# Fitting a nanobody to a helical site on a transposase

The helical surface of this Mutator family transposase from Hyphomicrobiales mixes nonpolar side chains with acidic and basic ones. A binder has to cover the greasy groups while leaving each nearby charge either a partner or access to water.

The target sequence, possibly a single domain of the protein, is: MDKDVAIAILSLAKSTDDIIGKLYTEIERIVDKNLKAQFDKAVGDLMGTIARDLIFPIEKFYPDLTIDDQPNQARP

The starting nanobody (VHH) is: EVQLVESGGGLVRAGGSLRLSCAASLRDFNIEYMAMGWFRQDPGKEREFVAAIITRFGYTSYPDSVKGRFTISKDNARNAVYLQMNNLKPEDTAVYYCAVGRYISPDSDDYDYWGQGTQVTVSS

A model of the two together, with the target as the first chain:
């Protein structure tokens, strides 16, 4: 994988953070506990797929790209 | 593989406070995109959900029984989460377990990795 492609994919994958954060903000307002649990699972699975299947493989292949939100981040 | 180490348990009088810690001790393990939770268990009972956080976003969830008294927080520099327990009551007495999973859930079966537990005892 070319490094410029890896950087582009990583940037796009991490840009989903804004949307995922907003989803959690709205899910917190759900009163029905069973429905809230379903949405928590759905968003958690989405976040996990992006991290495990896109972000972490790229960071493993190009370790110098792990420098996002902490000193390489408060979270990798 | 992943090792979770709880600490900070002990004996405290009702109305008191404790701060539990859970540190992930696996190299290359990153709790950032994970749900981390606390459960508690009395002997012979199922594990009861206490708190959870999505560490990247700070999204938290609590059952009504502890809401307003317990606060979960994260320390990404230490790869750890904390449970601040205030206004403790005798019914909070239990073994407290740290857990890691893919999403926040009140169901302990949805968590993949568990610590060994730390005893919290609240005397009246």
């Amino acid at each position: 994988m070319d490094k410029d492609v890896a950087i582009a994919i990583l940037s796009l994958a991490k840009s989903t953070d804004d949307i995922i954060g907003k989803l959690y903000t709205e899910i917190e307002r759900i009163v029905d506990k069973n429905l809230k649990a379903q949405f928590d699972k759905a968003v958690g699975d989405l976040m996990g797929t992006i991290a495990r299947d896109l972000i972490f493989p790229i960071e493993k292949f190009y370790p110098d790209l792990t420098i996002d939100d902490q000193p390489n981040q408060a979270r990798p | 593989e992943v090792q979770l180490v709880e600490s900070g348990g002990g004996l405290v009088r009702a109305g008191g406070s404790l701060r539990l810690s859970c540190a992930a001790s696996l190299r290359d393990f990153n709790i950032e995109y994970m749900a981390m939770g606390w459960f508690r268990q009395d002997p012979g009972k199922e594990r009861e959900f206490v708190a959870a956080i999505i560490t990247r976003f700070g999204y938290t969830s609590y059952p009504d029984s502890v809401k307003g008294r317990f606060t979960i927080s994260k320390d990404n520099a230490r790869n750890a989460v904390y449970l601040q327990m205030n206004n403790l009551k005798p019914e909070d007495t239990a073994v407290y377990y740290c857990a890691v999973g893919r999403y926040i859930s009140p169901d302990s079966d949805d968590y993949d990795y568990w610590g060994q537990g730390t005893q919290v005892t609240v005397s009246s």

All structures and binding effects here are computed, so they are plausible estimates rather than measurements. Numbering runs sequentially along each chain and follows no antibody scheme. Substitutions are always in the binder, and each variant is compared with the parent sequence, meaning the best design so far.

At the start, binder Y33 in CDR1 rests on target M47, A51, I55 and F56. CDR2 covers the patch around target Y24, while CDR3 meets target K41 and D45.

## The CDR2 and CDR3 contacts

Q: Is the predicted effect of R56I/Y103F on affinity enhancing, neutral or detrimental?

A: Strongly detrimental, so the parent sequence stays. Binder R56 forms a salt bridge with target D17, which isoleucine cannot do. Binder Y103 lies against target K41, and phenylalanine keeps its ring but lacks its hydroxyl. The variant has no reliable placement on the target, and neither substitution can be blamed individually.

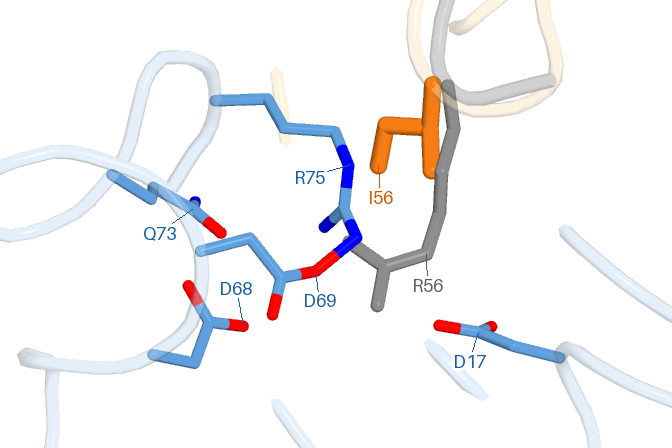
R56I is overlaid on the parent pose near target D17, D68 and D69, with the old side chain gray, the new one orange and target residues blue. Dashes in these pictures mark polar contacts in a single prediction; the text counts only contacts that most of the models share.

Q: Does Y59K/R102G damage predicted binding, or not?

A: It does, severely, and the complex becomes uncertain. Binder Y59 sits against target Y24, E28 and D40 and hydrogen-bonds to K36 and D40, a combination a flexible lysine is unlikely to reproduce. Glycine also removes the salt bridge from binder R102 to target D45. Either loss could matter.

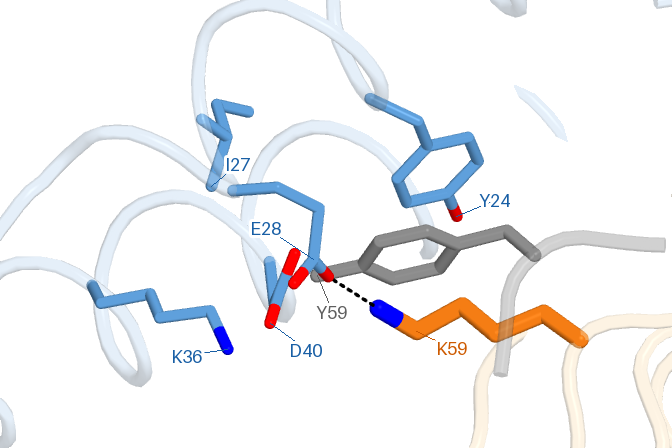
Y59K is shown with target Y24, E28, K36 and D40.

Q: How is Y59I/Y103F/I104Y expected to bind compared with the parent sequence?

A: Far more weakly, with no dependable binding geometry. Isoleucine lacks the ring and hydroxyl that binder Y59 offers target Y24, K36 and D40. Binder Y103 loses its hydroxyl beside target K41, and binder I104, which only grazes target D40, grows bulkier. Their effects cannot be separated.

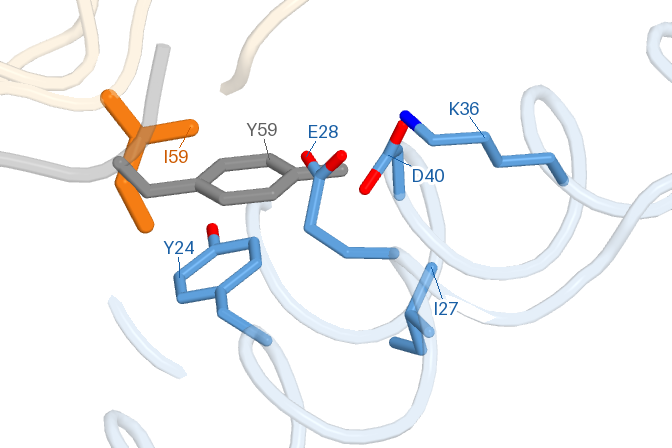
Y59I is shown with target Y24, E28, K36 and D40.

## Around target M47

Q: I'm deciding whether to order M34Y/I54V. Is it predicted to bind better or worse than the parent sequence?

A: Better, and both substitutions are carried forward. Binder M34 only brushes target M47, whereas Y34 lies against target R52, and aromatic rings generally pair well with arginine's flat charged group. Binder V54 keeps the contacts that isoleucine makes with target Y24 and M47. The tyrosine contact is a plausible source of the gain, though this variant does not isolate it.

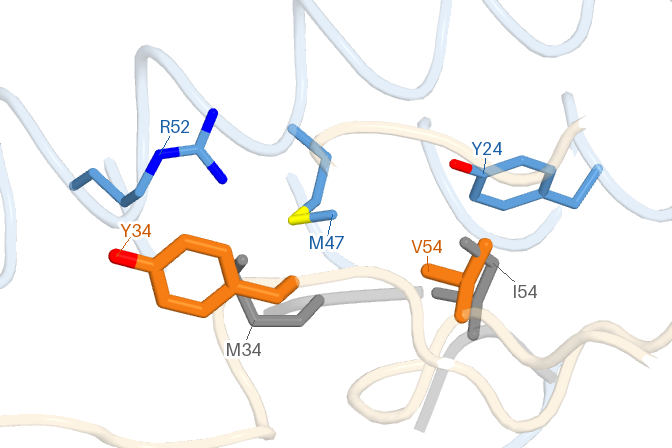
I54V and M34Y are shown with target Y24, M47 and R52.

Q: Is modelled binding better after F57L/Y59L/R102H, or not?

A: It is much worse, and no trustworthy pose emerges. Binder F57 spans target D17, I20, G21, Y24 and M47, and binder Y59 also meets target Y24. Two leucines preserve nonpolar character but give up broad ring surfaces and the tyrosine's hydrogen bonds, which may explain the drop. Histidine replaces binder R102, which in this parent only skims target G44, D45 and R52.

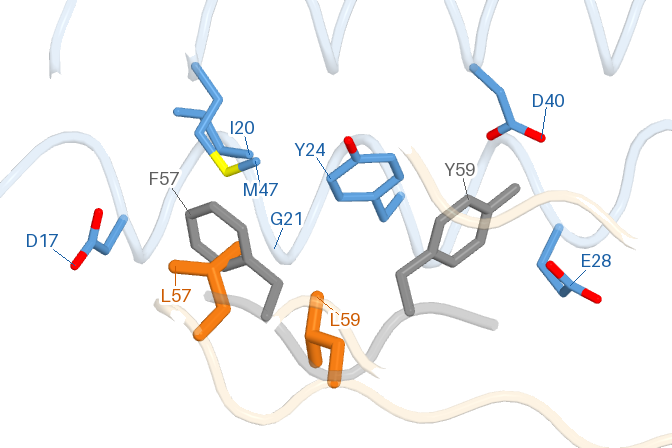
F57L and Y59L are shown with target I20, G21, Y24, D40 and M47.

## CDR1 and its partner loops

Q: Would you classify the computed effect of E32N/T55V/S108P as enhancing, neutral or detrimental?

A: Enhancing, and all three join the parent sequence. Binder E32 hardly reaches target M47, while N32 hydrogen-bonds to the backbone of target D69. A neutral amide may suit that acidic stretch better than a carboxylate. Binder positions 55 and 108 make no lasting target contact before or after. The pose also shifts, and binder R102 regains its salt bridge with target D45, so the credit belongs to the set.

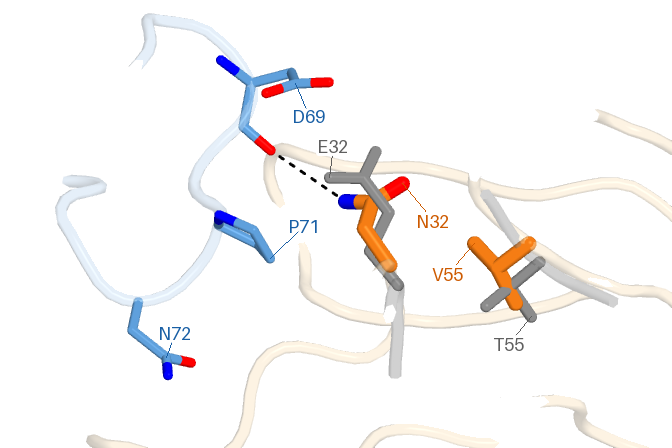
E32N and T55V are shown with target D69, P71 and N72.

Q: Is N30L/Y33F/R102Y predicted to harm binding, or not?

A: It is; binding suffers greatly. Binder position 30 moves from target P71 to F56. Binder Y33 hydrogen-bonds to target E59 and Q70 and has a backbone hydrogen bond with R52, whereas F33 simply rests on target A51, I55 and F56. Binder Y102 makes only glancing contacts in place of the salt bridge to target D45. Binder Y34 and I104 also lose their packing on target R52 and D40, respectively, so the damage appears widely spread.

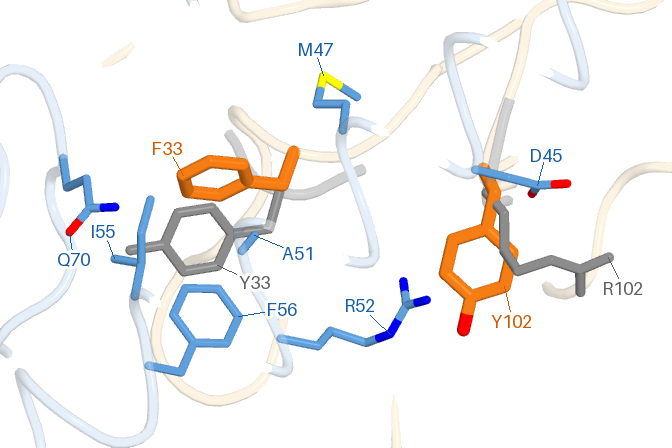
Y33F and R102Y are shown with target D45, A51, R52, F56 and Q70.

Q: How does the modelled binding of F29I/Y34K/Y103K compare with that of the parent sequence?

A: It is far weaker, with no convincing placement. Binder F29 has no stable target contact, but binder Y34 and Y103 lie against target R52 and K41. Lysines would put a positive charge beside each of these basic residues, making repulsion and lost ring packing reasonable suspects.

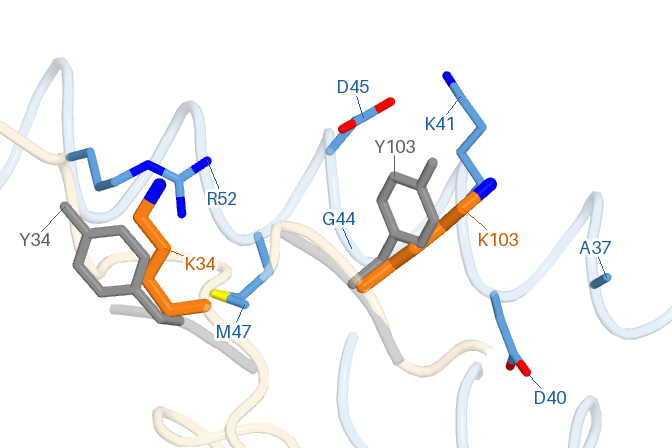
Y103K and Y34K are overlaid on the parent pose near target D40, K41, D45 and R52.

Q: Suppose I'm considering ordering F29Y/Y34I/Y103M. Should I expect better or worse binding than from the parent sequence?

A: Much worse, and the pose is unreliable. Binder position 29, off the interface in the parent, stays aromatic, while the rings facing target R52 and K41 become uncharged, nonaromatic side chains. No charge is added, which suggests that hydrophobic bulk alone cannot replace this pair of tyrosines.

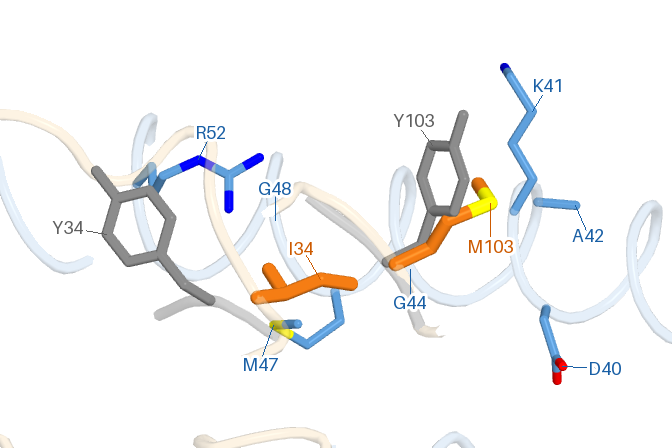
Y103M and Y34I are overlaid on the parent pose near target K41, M47 and R52.

Q: Is predicted binding better after Y34M/Y59R, or not?

A: No, it is far worse. Binder R59 looks well accommodated, with salt bridges to target E28 and D40, packing on Y24 and a hydrogen bond to that residue's backbone. However, the tyrosine's bond to target K36 is gone, and binder M34 loses hold of target R52. As the pose shifts, binder Y33 gains target I55 but loses R52 and E59, while binder R56 gains packing on target D17. Attractive new contacts need not add up to a better interface.

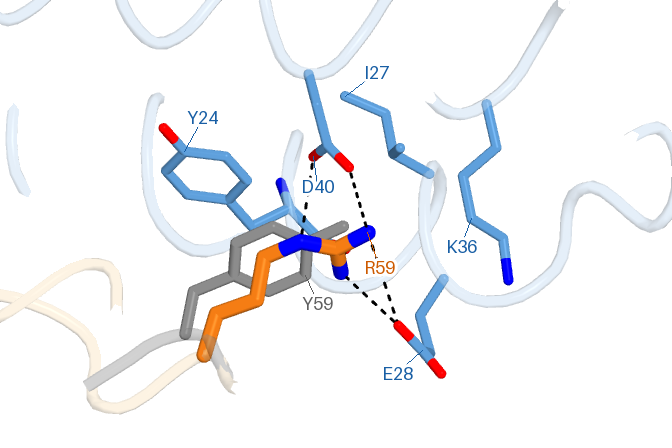
Y59R is shown with target Y24, E28, K36 and D40.

Q: Is I31L/A35T enhancing, neutral or detrimental for computed affinity?

A: Detrimental. Neither position holds a steady contact with the target before or after, so the effect seems indirect, perhaps through the shape of CDR1. The pose moves, bringing binder V54 and R56 against target M47 and D17. Meanwhile, binder Y33 loses its packing on target R52 and its hydrogen bond to E59, and binder I104 leaves target D40.

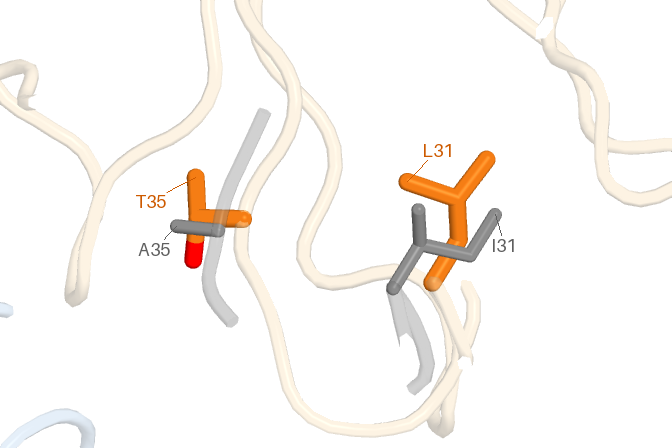
I31L and A35T are shown with no target residue close enough to draw.

## CDR3 beside target K41

Q: Does Y103K damage modelled binding, or not?

A: It does, badly, leaving no credible pose. Binder Y103 rests against target K41, where its ring can cover the lysine's hydrocarbon stem. A second lysine removes that surface and probably adds repulsion, despite the nearby target acids D40 and D45. This substitution could by itself account for the earlier F29I/Y34K/Y103K result.

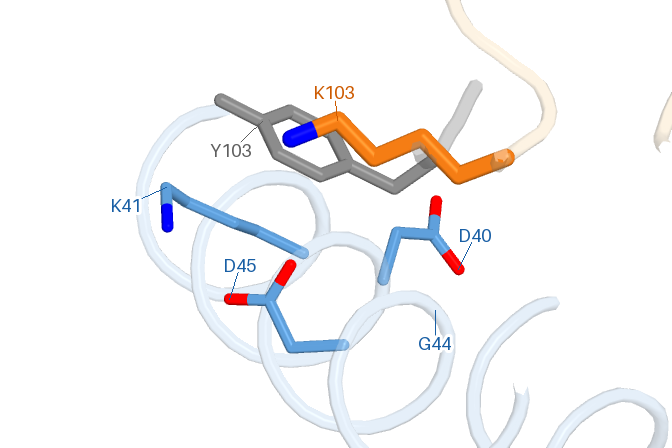
Y103K is shown with target D40, K41, G44 and D45.

## CDR1 and the interface tyrosines

Q: How is I31L alone predicted to bind relative to the parent sequence?

A: More weakly. Neither isomer makes a persistent target contact, yet the pose shifts. Binder V54 gains target M47, while binder Y33 loses its packing on target R52 and its bond to E59. This resembles I31L/A35T, so A35T is not needed for the decline. Isoleucine's branching near the backbone may help shape the loop.

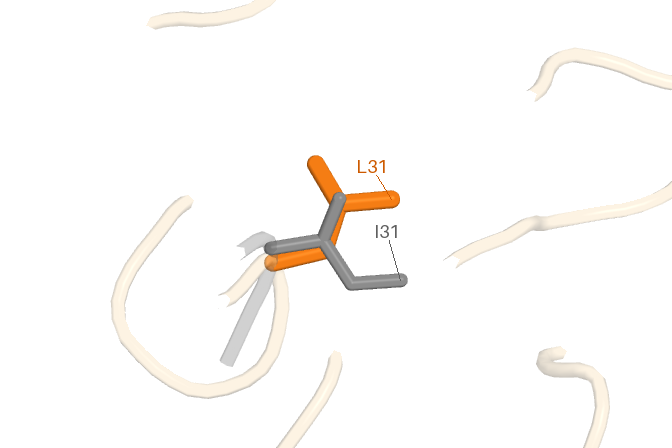
I31L is shown with no target residue close enough to draw.

Q: I'm weighing an order for Y33G. Is its expected binding better or worse than that of the parent sequence?

A: Better, and Y33G is carried forward. Glycine gives up the tyrosine's packing on target A51, R52 and F56 and its hydrogen bonds to E59 and Q70, keeping only the backbone hydrogen bond with R52. In the shifted pose, binder N30 settles on target F56 and binder V54 on target M47. The local losses do not explain an improvement, but less bulk or a freer backbone may let the loops seat better.

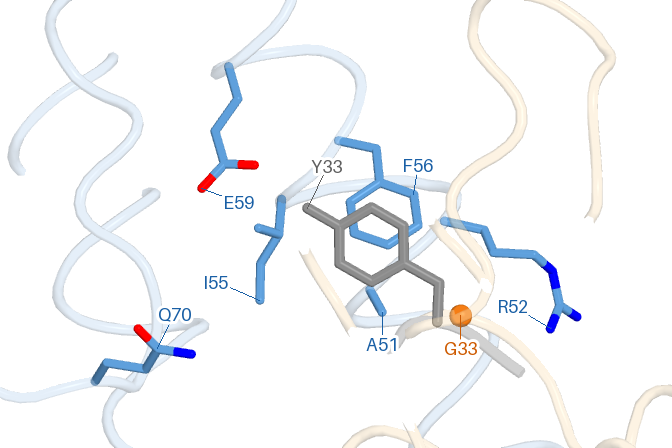
Y33G is shown with target A51, R52, F56, E59 and Q70.

Q: Is computed binding better after Y34I/Y59Q/Y103W, or not?

A: It is far worse, with no well-defined complex. Isoleucine removes the ring beside target R52. Glutamine could hydrogen-bond near target K36 and D40 but offers no aromatic face to target Y24, and tryptophan enlarges the ring beside target K41. Any of these could contribute.

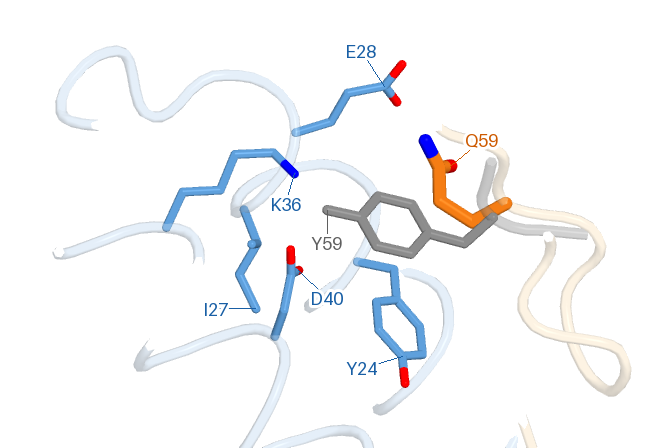
Y59Q is overlaid on the parent pose near target Y24, E28, K36 and D40.

Q: How would you classify Y34E for predicted affinity: enhancing, neutral or detrimental?

A: Detrimental. Binder Y34 lies against target R52, and E34 forms a salt bridge with the same residue. The charges match, but the ion pair may not repay the loss of ring packing and the cost of drawing a carboxylate partly out of water.

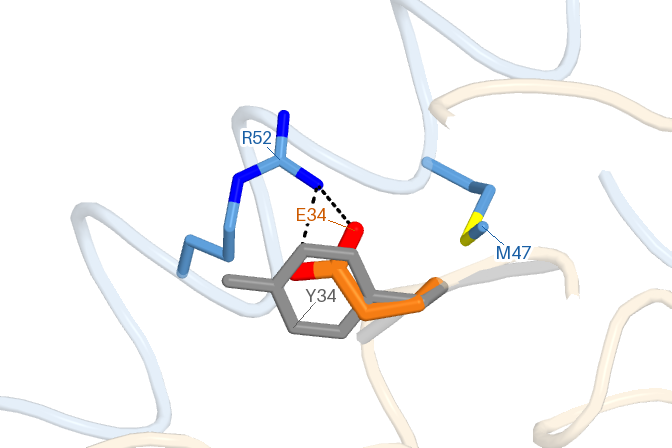
Y34E is shown with target M47 and R52.

Q: Is Y34I expected to impair binding, or not?

A: It is, and by a large margin. Binder I34 loses the tyrosine's contact with target R52 and only grazes M47, while binder I104 comes away from target D40. Isoleucine fares worse than glutamate, suggesting that engaging the arginine matters more here than being hydrophobic.

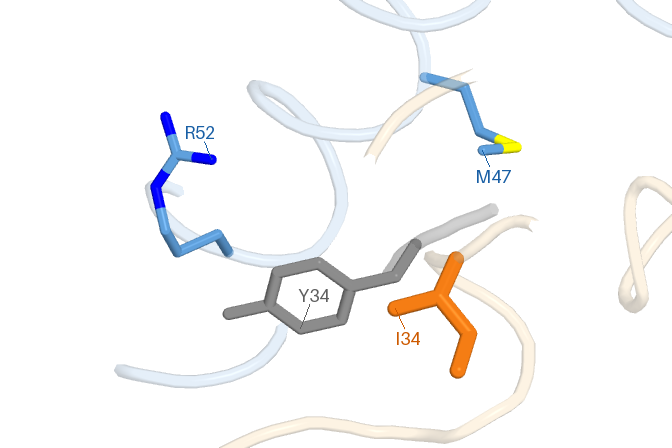
Y34I is shown with target M47 and R52.

## The whole interface

The best design overall carries E32N/Y33G/M34Y/I54V/T55V/S108P. It is predicted to bind far better than the starting nanobody, and its interface is modelled with confidence.

Its sequence is: EVQLVESGGGLVRAGGSLRLSCAASLRDFNINGYAMGWFRQDPGKEREFVAAIVVRFGYTSYPDSVKGRFTISKDNARNAVYLQMNNLKPEDTAVYYCAVGRYISPDPDDYDYWGQGTQVTVSS

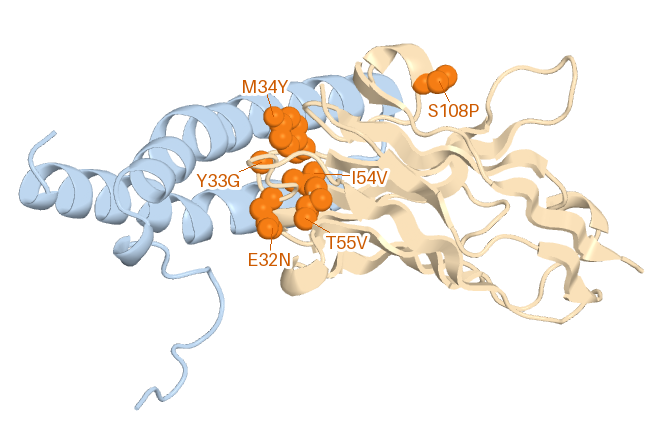
The final complex is shown with the target pale blue, the binder pale orange and side chains that differ from the start as orange spheres.

The predictions favor tyrosines against two of the target's basic residues, with binder Y34 on target R52 and binder Y103 on target K41. Single substitutions support both. In CDR2, they favor binder F57 and V54 over the nonpolar patch around target Y24 and M47, with binder Y59 supplying a ring and hydrogen bonds to target K36 and D40. Salt bridges join binder D28, R56 and R102 to target K60, D17 and D45, respectively. These CDR2 and charged positions are never varied alone, so their individual importance is less certain.

In CDR1, the favored arrangement keeps isoleucine at binder position 31 and has glycine at 33, with a backbone hydrogen bond to target R52 and with binder N30 covering target F56. The predictions argue against lysine at binder position 103, against isoleucine or glutamate at 34, and against trading an interface tyrosine for a charged residue merely because a salt bridge looks possible.